# Fitting a nanobody to an acidic site on a phage protein

How does a binder grip a surface whose side chains are so comfortable in water? This site on a phage protein from Flavobacteriaceae spreads many acidic residues across helices and loops, with some hydrophobic ones between them.

The target sequence is: MNNIKAQKLLNKIQRDLMRNGIITNTLVNDLKELRPLVVEEGQPLLAKVIRLTYEHVEAYDSFNIAIPGDDPVEEGEEAPVQEETTGQESLDYLLSLMADPSNRVNEIELREYVNAFNEYAEEN

The starting nanobody (VHH) sequence is: QLQLVESGGGLVQAGGSLRLSCTASGSSYPMGWFRQGPGKEREFVAYITNSFDSLYYADSVKGRFTISRDNAKNTLYLQMNSLKSEDTAVYYCAALLPGGNRPLVWGKGTRVTVSS

Predicted starting complex, target first:
């Protein structure tokens, strides 16, 4: 994204996520503010991903989409930590992809998130 | 310490076929092929993902090139058919590593020359 206002808002969202975790109302409102700026830039894939993100967080009060293609760690049968990436880690990665969508690998990863959002909605 | 080793490049006549291989050390990763033609920037060719086994192709190669993977051999392939002179390039294998930044690791490349 090339819009300075969009870049600043995305940076704020990422900082808030790292400092505070997922705060549903704040995150949803900020993403809803970000989406029009991205539409204005003519980035339809990114606008779709932002919408799917805030719809998911609003619906589930969490972010439950794993990083696409990230296999679970080999089955340690233990404590609930580290069997897979957290929702916060997955969301942070997704936000990082939004920062540079012209990178072709980042574009592909964004499309894989779209597939993951759709699969999750079908199963839940 | 992922290492990617490409092979299969060479000289081929226009209309011909060639198959590139890329052997990865270690686990399966999202992987793809890029190429750099003379005087051009490196460009995307094809990519395969893990989660949905999705295949992605540049428009210029759709219908002519096929990406595939043999997980038992940790080997990525690019079957190139109906080759054109504009396909002349150094072809690079790339893999997306896990982790917060998910860095893209590159092989050293294999040269493909298509003669008319």
């Amino acid at each position: 994204m090339n819009n300075i206002k969009a870049q600043k808002l995305l940076n704020k969202i990422q900082r808030d996520l790292m400092r505070n975790g997922i705060i549903t109302n704040t995150l949803v409102n900020d993403l809803k503010e970000l989406r029009p700026l991205v539409v204005e830039e003519g980035q339809p894939l990114l606008a779709k991903v932002i919408r799917l993100t805030y719809e998911h967080v609003e619906a589930y009060d969490s972010f439950n989409i794993a990083i696409p293609g990230d296999d679970p760690v080999e089955e340690g049968e233990e404590a609930p930590v580290q069997e897979e990436t957290t929702g916060q880690e997955s969301l942070d990665y997704l936000l990082s992809l939004m920062a540079d969508p012209s990178n072709r690998v980042n574009e592909i990863e964004l499309r894989e998130y779209v597939n993951a959002f759709n699969e999750y909605a079908e199963e839940n | 310490q992922l290492q990617l080793v490409e092979s299969g490049g060479g000289l081929v006549q226009a209309g011909g076929s060639l198959r590139l291989s890329c052997t990865a050390s270690g686990s399966s990763y999202p992987m793809g092929w890029f190429r750099q033609g003379p005087g051009k920037e490196r460009e995307f060719v094809a990519y395969i993902t893990n989660s949905f086994d999705s295949l992605y192709y540049a428009d210029s190669v759709k219908g002519r090139f096929t990406i595939s993977r043999d997980n038992a051999k940790n080997t990525l392939y690019l079957q190139m058919n109906s080759l054109k002179s504009e396909d002349t390039a150094v072809y690079y294998c790339a893999a997306l590593l896990p982790g917060g930044n998910r860095p893209l690791v590159w092989g050293k490349g294999t040269r493909v020359t298509v003669s008319s």

Numbering is sequential along each chain, not by an antibody scheme, and every replacement is in the binder. All structures and outcomes here come from computation, not from an assay.

## 1. Y56R

Is the Y56R variant a weaker or stronger partner for the target than the starting design?

Result: Weaker, by prediction. Tyr56, at the edge of the binder's CDR2 loop, rests against target Ile108 and hydrogen-bonds to Glu112. Arginine yields no reliable bound structure, which suggests that positive charge cannot stand in for the ring here.

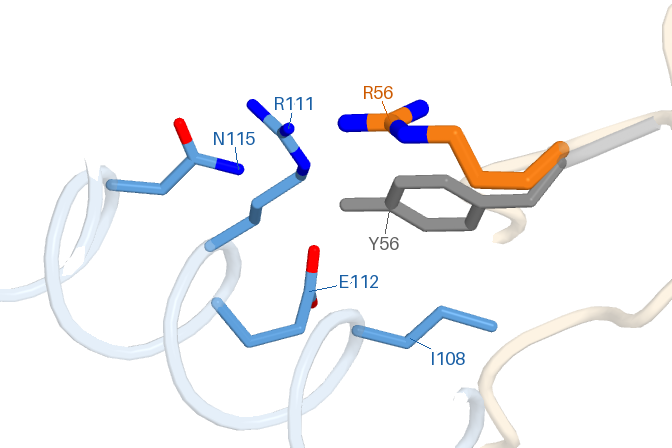
Y56R laid onto the earlier pose, with the old side chain gray, the new one orange and target Ile108, Arg111, Glu112 and Asn115 blue. Only one of the repeated predictions is pictured each time, with dashes for its possible hydrogen bonds; a bond that most other predictions lack is treated as absent in the text.

## 2. Y56P and R102Y

What would you expect Y56P with R102Y to do to binding, if anything?

Result: Probably weaken it, as modelled. Arg102, in the binder's CDR3 loop, lies against target Ile67 and Tyr93, hydrogen-bonds to the Pro68 backbone and forms a salt bridge with Glu109. Tyrosine lacks that charge, and proline removes the ring at 56. The variant cannot be placed confidently, and either loss could be responsible.

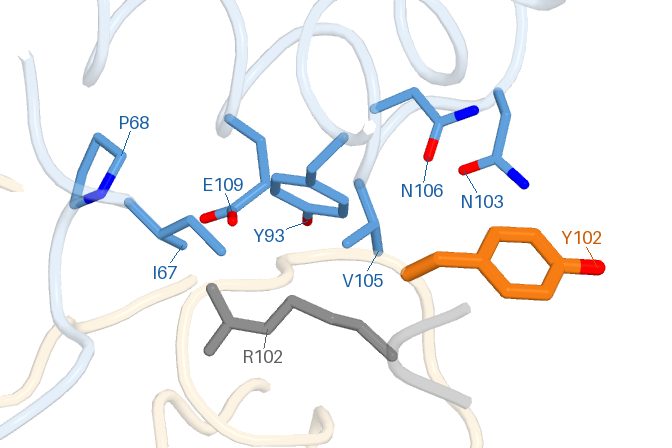
R102Y laid onto the earlier pose, near target Ile67, Pro68, Tyr93 and Glu109.

## 3. Y47A and Y56F

Do Y47A and Y56F leave the nanobody binding better or worse?

Result: Worse, in the prediction. The binder's framework residue Tyr47 covers target Val105 and Ile108, a hydrophobic patch that alanine is probably too small to shield. Phenylalanine at 56 also lacks the hydroxyl that bonds to target Glu112. No dependable pose emerges, and the two effects cannot be separated.

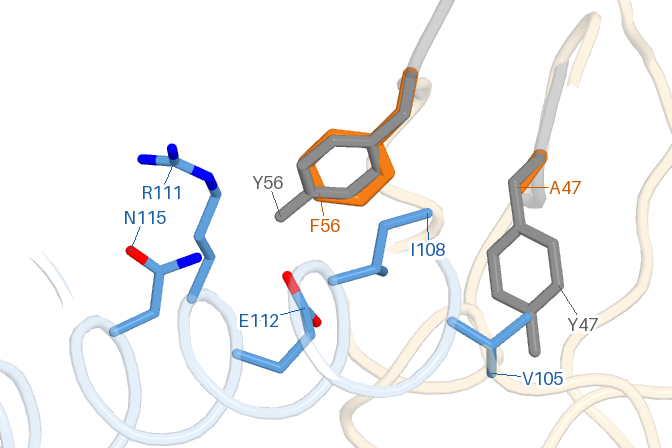
Y47A and Y56F laid onto the earlier pose, near target Val105, Ile108 and Glu112.

## 4. N50S

Is N50S bad news for binding?

Result: Yes, it is predicted to be. Asn50 in CDR2 sits against Gly69 of the target's loop. The shorter serine may fit there less snugly, though the variant's placement is too uncertain to show this.

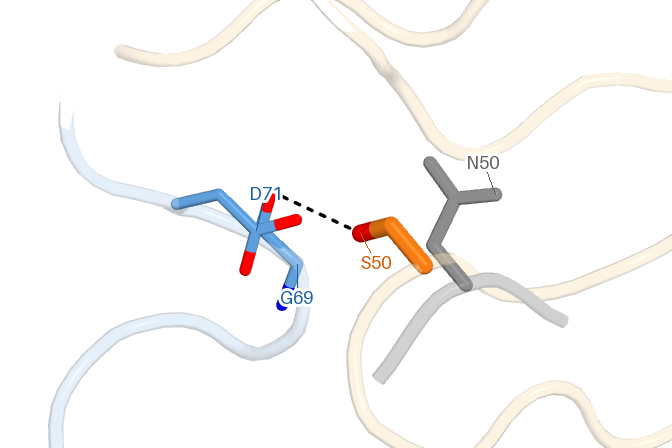
N50S beside target Gly69 and Asp71.

## 5. S51N and R102I

True or false: with S51N and R102I, the nanobody no longer binds as well as the best design so far.

Result: True, it is expected to bind less well. Ser51 in CDR2 touches target Pro68, and the variant has no trustworthy pose. Isoleucine cannot supply the salt bridge or hydrogen bond of binder Arg102, a plausible cause, although S51N may contribute.

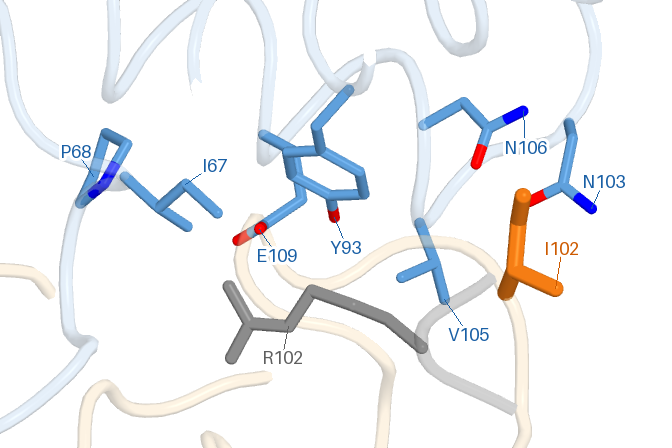
R102I laid onto the earlier pose, near target Ile67, Pro68, Tyr93 and Glu109.

## 6. L96I

True or false: the L96I variant would outperform the best design so far.

Result: False, it is predicted to underperform. Leu96 in CDR3 nestles against target Val105 and Glu109, whereas isoleucine leaves the binding mode unresolved. The two are equal in size, so branching nearer the backbone may be the difficulty. The starting design remains the best so far.

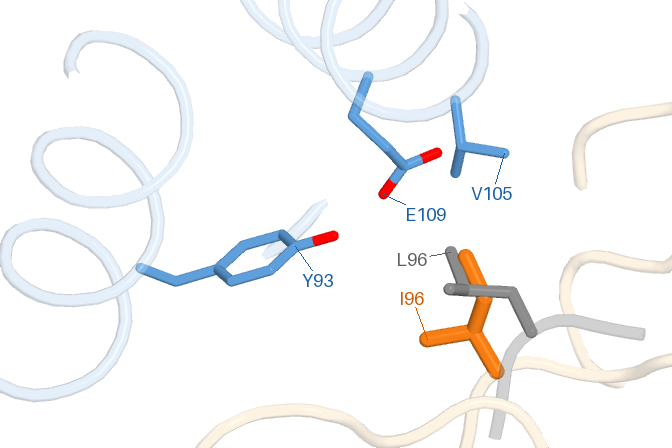
L96I beside target Tyr93, Val105 and Glu109.

## 7. G100R

Is the G100R variant a weaker or stronger partner for the target?

Result: Stronger, it appears from the prediction. Gly100 in CDR3 only grazes target Tyr93. Arginine reaches target Asp92 and forms a salt bridge, so the gain likely comes from matching a negative charge. G100R is carried forward.

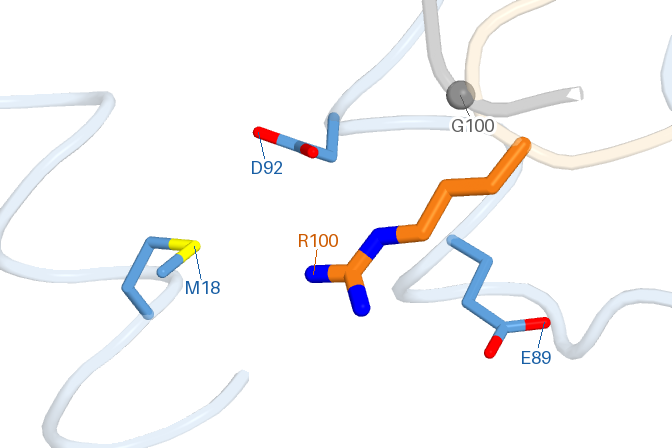
G100R with target Met18, Glu89 and Asp92.

## 8. S51R and F52W

What would you expect S51R with F52W to do to binding, if anything?

Result: Probably strengthen it greatly, as modelled. Binder Ser51, now only brushing target Pro68, Gly69 and Glu112, becomes an arginine that pairs with Glu119. At 52, phenylalanine touches target Asn115, while the broader tryptophan also covers Pro68, Glu112 and Ala116.

These gains seem to outweigh the loss of binder Arg100's bridge to target Asp92 and binder Arg102's bond to the target Pro68 backbone. Both replacements are kept, though this variant alone cannot divide the credit.

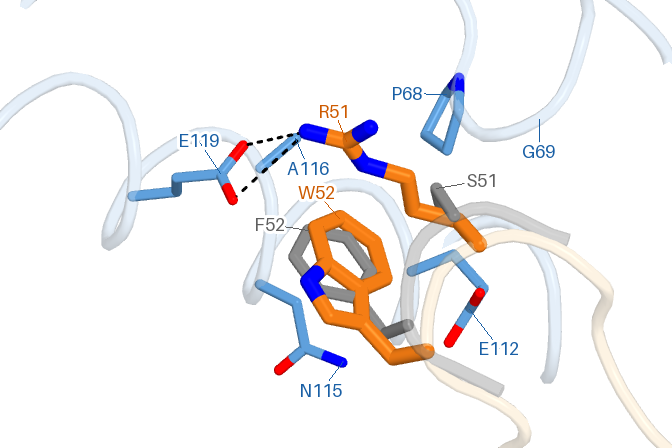
S51R and F52W with target Pro68, Glu112, Asn115, Ala116 and Glu119.

## 9. T49K and W52T

Do T49K and W52T leave binding better or worse than in the best design so far?

Result: Far worse, by prediction. Binder Thr49 touches and hydrogen-bonds to target Glu112. Lysine offers a complementary charge but may be too long, while threonine at 52 gives up the broad ring. Without a reliable pose, both explanations stay tentative.

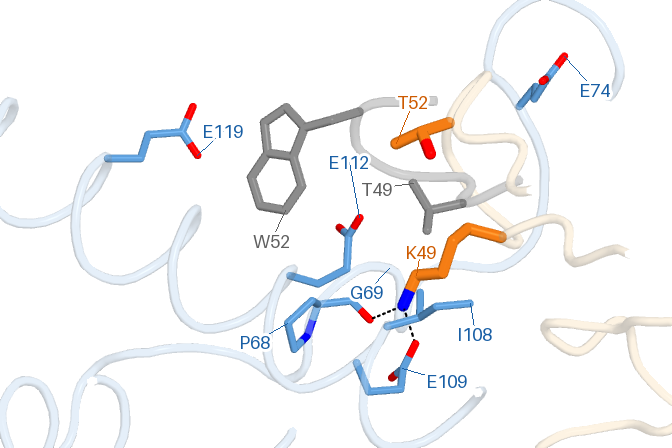
T49K and W52T with target Pro68, Glu109, Glu112 and Glu119.

## 10. W52S and S54Y

Are W52S and S54Y bad news for binding?

Result: Yes, the predicted loss is large. Serine at 52 keeps none of tryptophan's contacts, and binder position 54 trades its hydrogen bond to target Glu112 for contact with Asn115. The nanobody shifts: its Tyr47 leaves target Val105, and its Thr49 loses the bond to Glu112. Hydrogen bonds regained by binder Tyr56 and Arg102 apparently do not compensate.

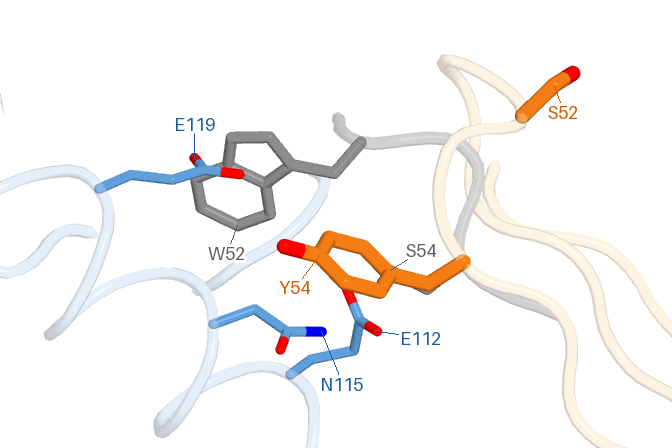
W52S and S54Y near target Glu112, Asn115 and Glu119, with the old binder laid onto the new pose.

## 11. S28N, N50S, D53G and L55T

True or false: with S28N, N50S, D53G and L55T, the nanobody no longer binds as well.

Result: True, its computed binding is far weaker. Binder Asn50 hydrogen-bonds to the backbone of target Gly69, whereas serine merely skims Pro68 and Gly69. The new Asn28 in CDR1 hardly reaches target Asp71, and positions 53 and 55 make no lasting contact either way. N50S is a suspect, having hurt on its own, but the others might alter loop shape.

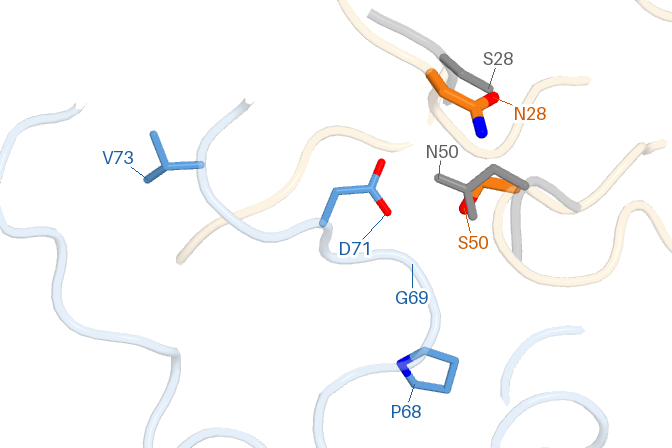
N50S and S28N with target Pro68, Gly69, Asp71 and Val73.

## 12. P98R

True or false: the P98R variant would outperform the best design so far.

Result: False, it is expected to underperform. Pro98 in CDR3 leans on target Asp70. Arginine keeps that contact and adds a hydrogen bond to the target Gly69 backbone, so the contacts do not explain the decline.

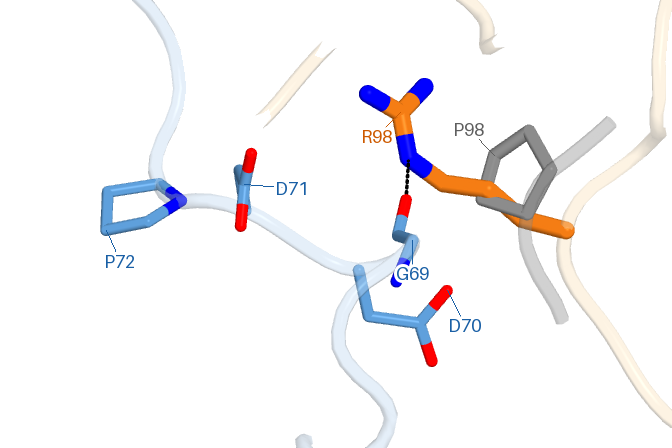
P98R beside target Gly69, Asp70, Asp71 and Pro72.

## 13. W52F

Is the W52F variant a weaker or stronger partner for the target?

Result: Apparently neither, as modelled. Phenylalanine still covers target Glu112, Asn115 and Ala116, exchanging Pro68 for Glu119. Either aromatic ring seems sufficient, which points to S51R as the main source of the gain in variant 8. Trp52 stays.

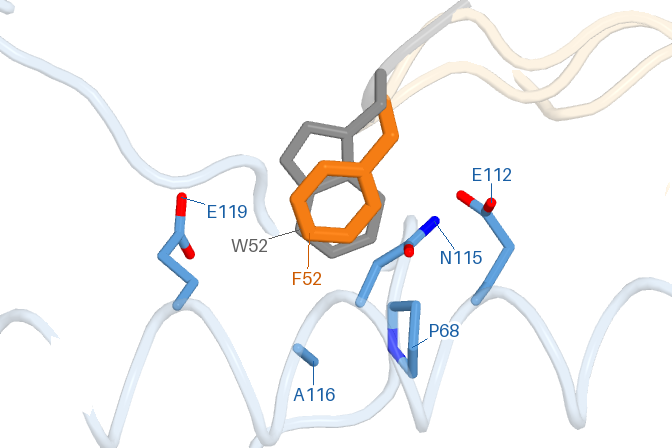
W52F with target Pro68, Glu112, Asn115, Ala116 and Glu119.

## 14. S27L, W52N, Y56T and G99N

What would you expect S27L, W52N, Y56T and G99N to do to binding, if anything?

Result: Weaken it sharply, the prediction says. The binder loses the ring at 52 and also Tyr56, which now lies against target Ile108 and Arg111. Its Gly99 makes a backbone hydrogen bond to target Asp70 that a side chain might disturb, while its Ser27 only grazes Pro72 and Val73. No credible pose results, and no single replacement can be blamed.

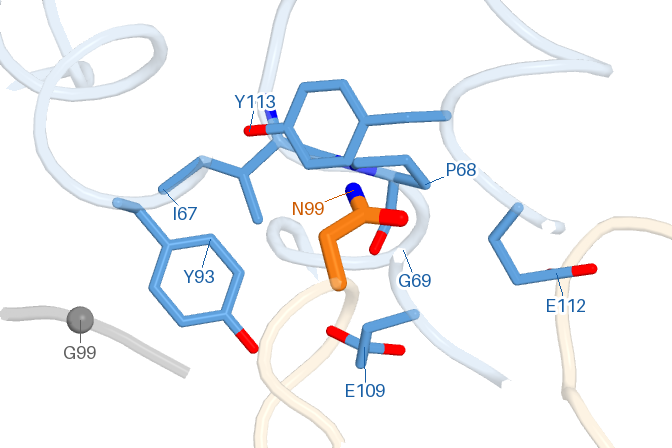
G99N laid onto the earlier pose, near target Ile67, Pro68, Gly69 and Glu109.

## 15. G26L, S27G, Y47F and P98R

Do G26L, S27G, Y47F and P98R leave binding better or worse?

Result: Better, in the prediction. In CDR1, Leu26 reaches target Glu78 and Ala79 where glycine had no stable contact, while Gly27 gives up serine's faint touch. Binder Phe47 holds target Ile108 but releases Val105. Binder Arg98 extends beyond proline's contact with target Asp70 to Val73 and Gln82, and hydrogen-bonds to the Asp71 backbone.

Since P98R alone ranks worse, its value may depend on the accompanying replacements. All four are carried forward, with none singled out.

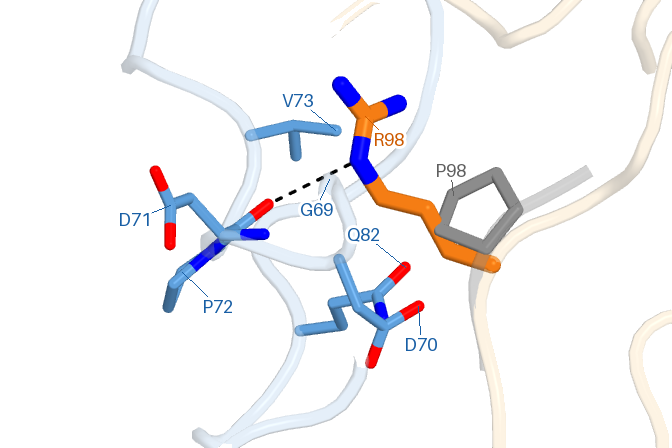
P98R with target Asp70, Asp71, Val73 and Gln82.

## 16. W52H, R98N, G99Q and R102F

Are W52H, R98N, G99Q and R102F bad news for binding?

Result: Yes, very bad news as computed. His52 hydrogen-bonds to target Glu119 but loses tryptophan's packing. Binder Asn98 and Phe102 disengage, erasing the salt bridges from 102 to target Asp70 and Glu109, and Gln99 loses glycine's backbone bond to Asp70.

The nanobody moves, its Leu26 leaving target Glu78 and its Tyr56 bonding to Glu112 in place of Thr49. Removing positive charge from this acidic region probably contributes to the decline.

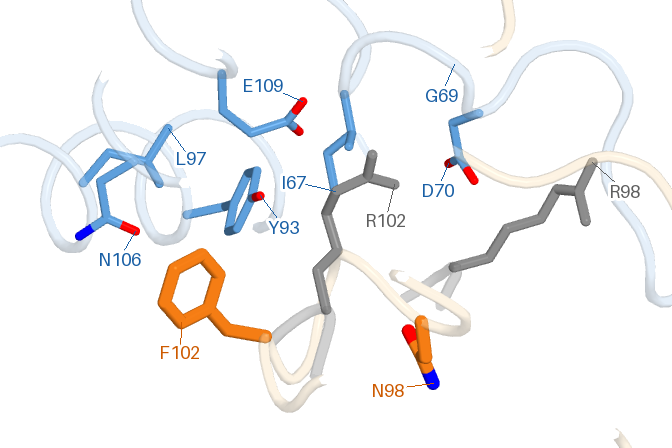
R98N and R102F with target Ile67, Asp70, Tyr93 and Glu109.

## 17. L26I

True or false: with L26I, the nanobody no longer binds as well as the best design so far.

Result: False, it is predicted to bind about as well. Isoleucine does not maintain leucine's contact with target Glu78 and Ala79, suggesting that this contact matters little. Leu26 stays.

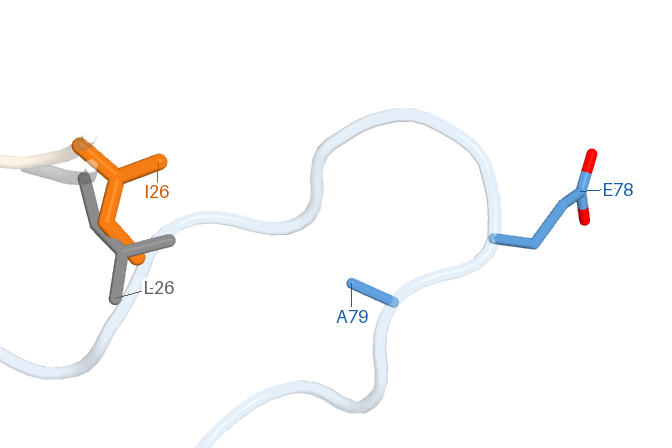
L26I beside target Glu78 and Ala79.

## What this target wants from a binder

The best design overall is variant 15, predicted to bind far better than the start. It carries G26L, S27G, Y47F, S51R, F52W, P98R and G100R.

Its sequence is: QLQLVESGGGLVQAGGSLRLSCTASLGSYPMGWFRQGPGKEREFVAFITNRWDSLYYADSVKGRFTISRDNAKNTLYLQMNSLKSEDTAVYYCAALLRGRNRPLVWGKGTRVTVSS

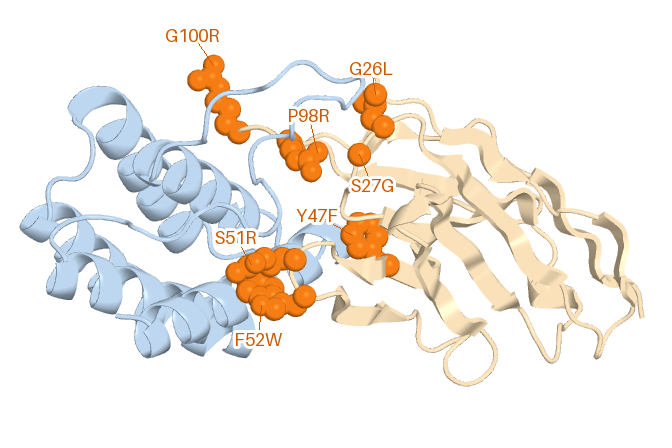
The whole final complex, with the target pale blue, the binder pale orange and side chains that differ from the start as orange spheres.

The predictions favor arginines placed to meet the target's acids: binder Arg51 with Glu119, Arg102 with Asp70 and Glu109, and Arg100 with Glu89 in the final design or Asp92 earlier. Charge alone is not enough, since Y56R ranks worse and P98R features in a gain only alongside other replacements.

They also favor aromatic and hydrophobic cover on the target's helical face. Tryptophan or phenylalanine at binder position 52 lies over target Glu112, Asn115 and Ala116. Binder Phe44, Phe47 and Tyr56 surround target Ile108, and binder Leu96 fits against Val105 and Glu109.

Compact residues supply the close hydrogen bonds: binder Thr49 and Ser54 to target Glu112, Asn50 to the target Gly69 backbone, and the backbone of Gly99 to target Asp70. Position 26 accepts leucine or isoleucine.

The predictions disfavor serine at 50, isoleucine at 96, and combinations that remove Arg102 or put a smaller polar residue at 52.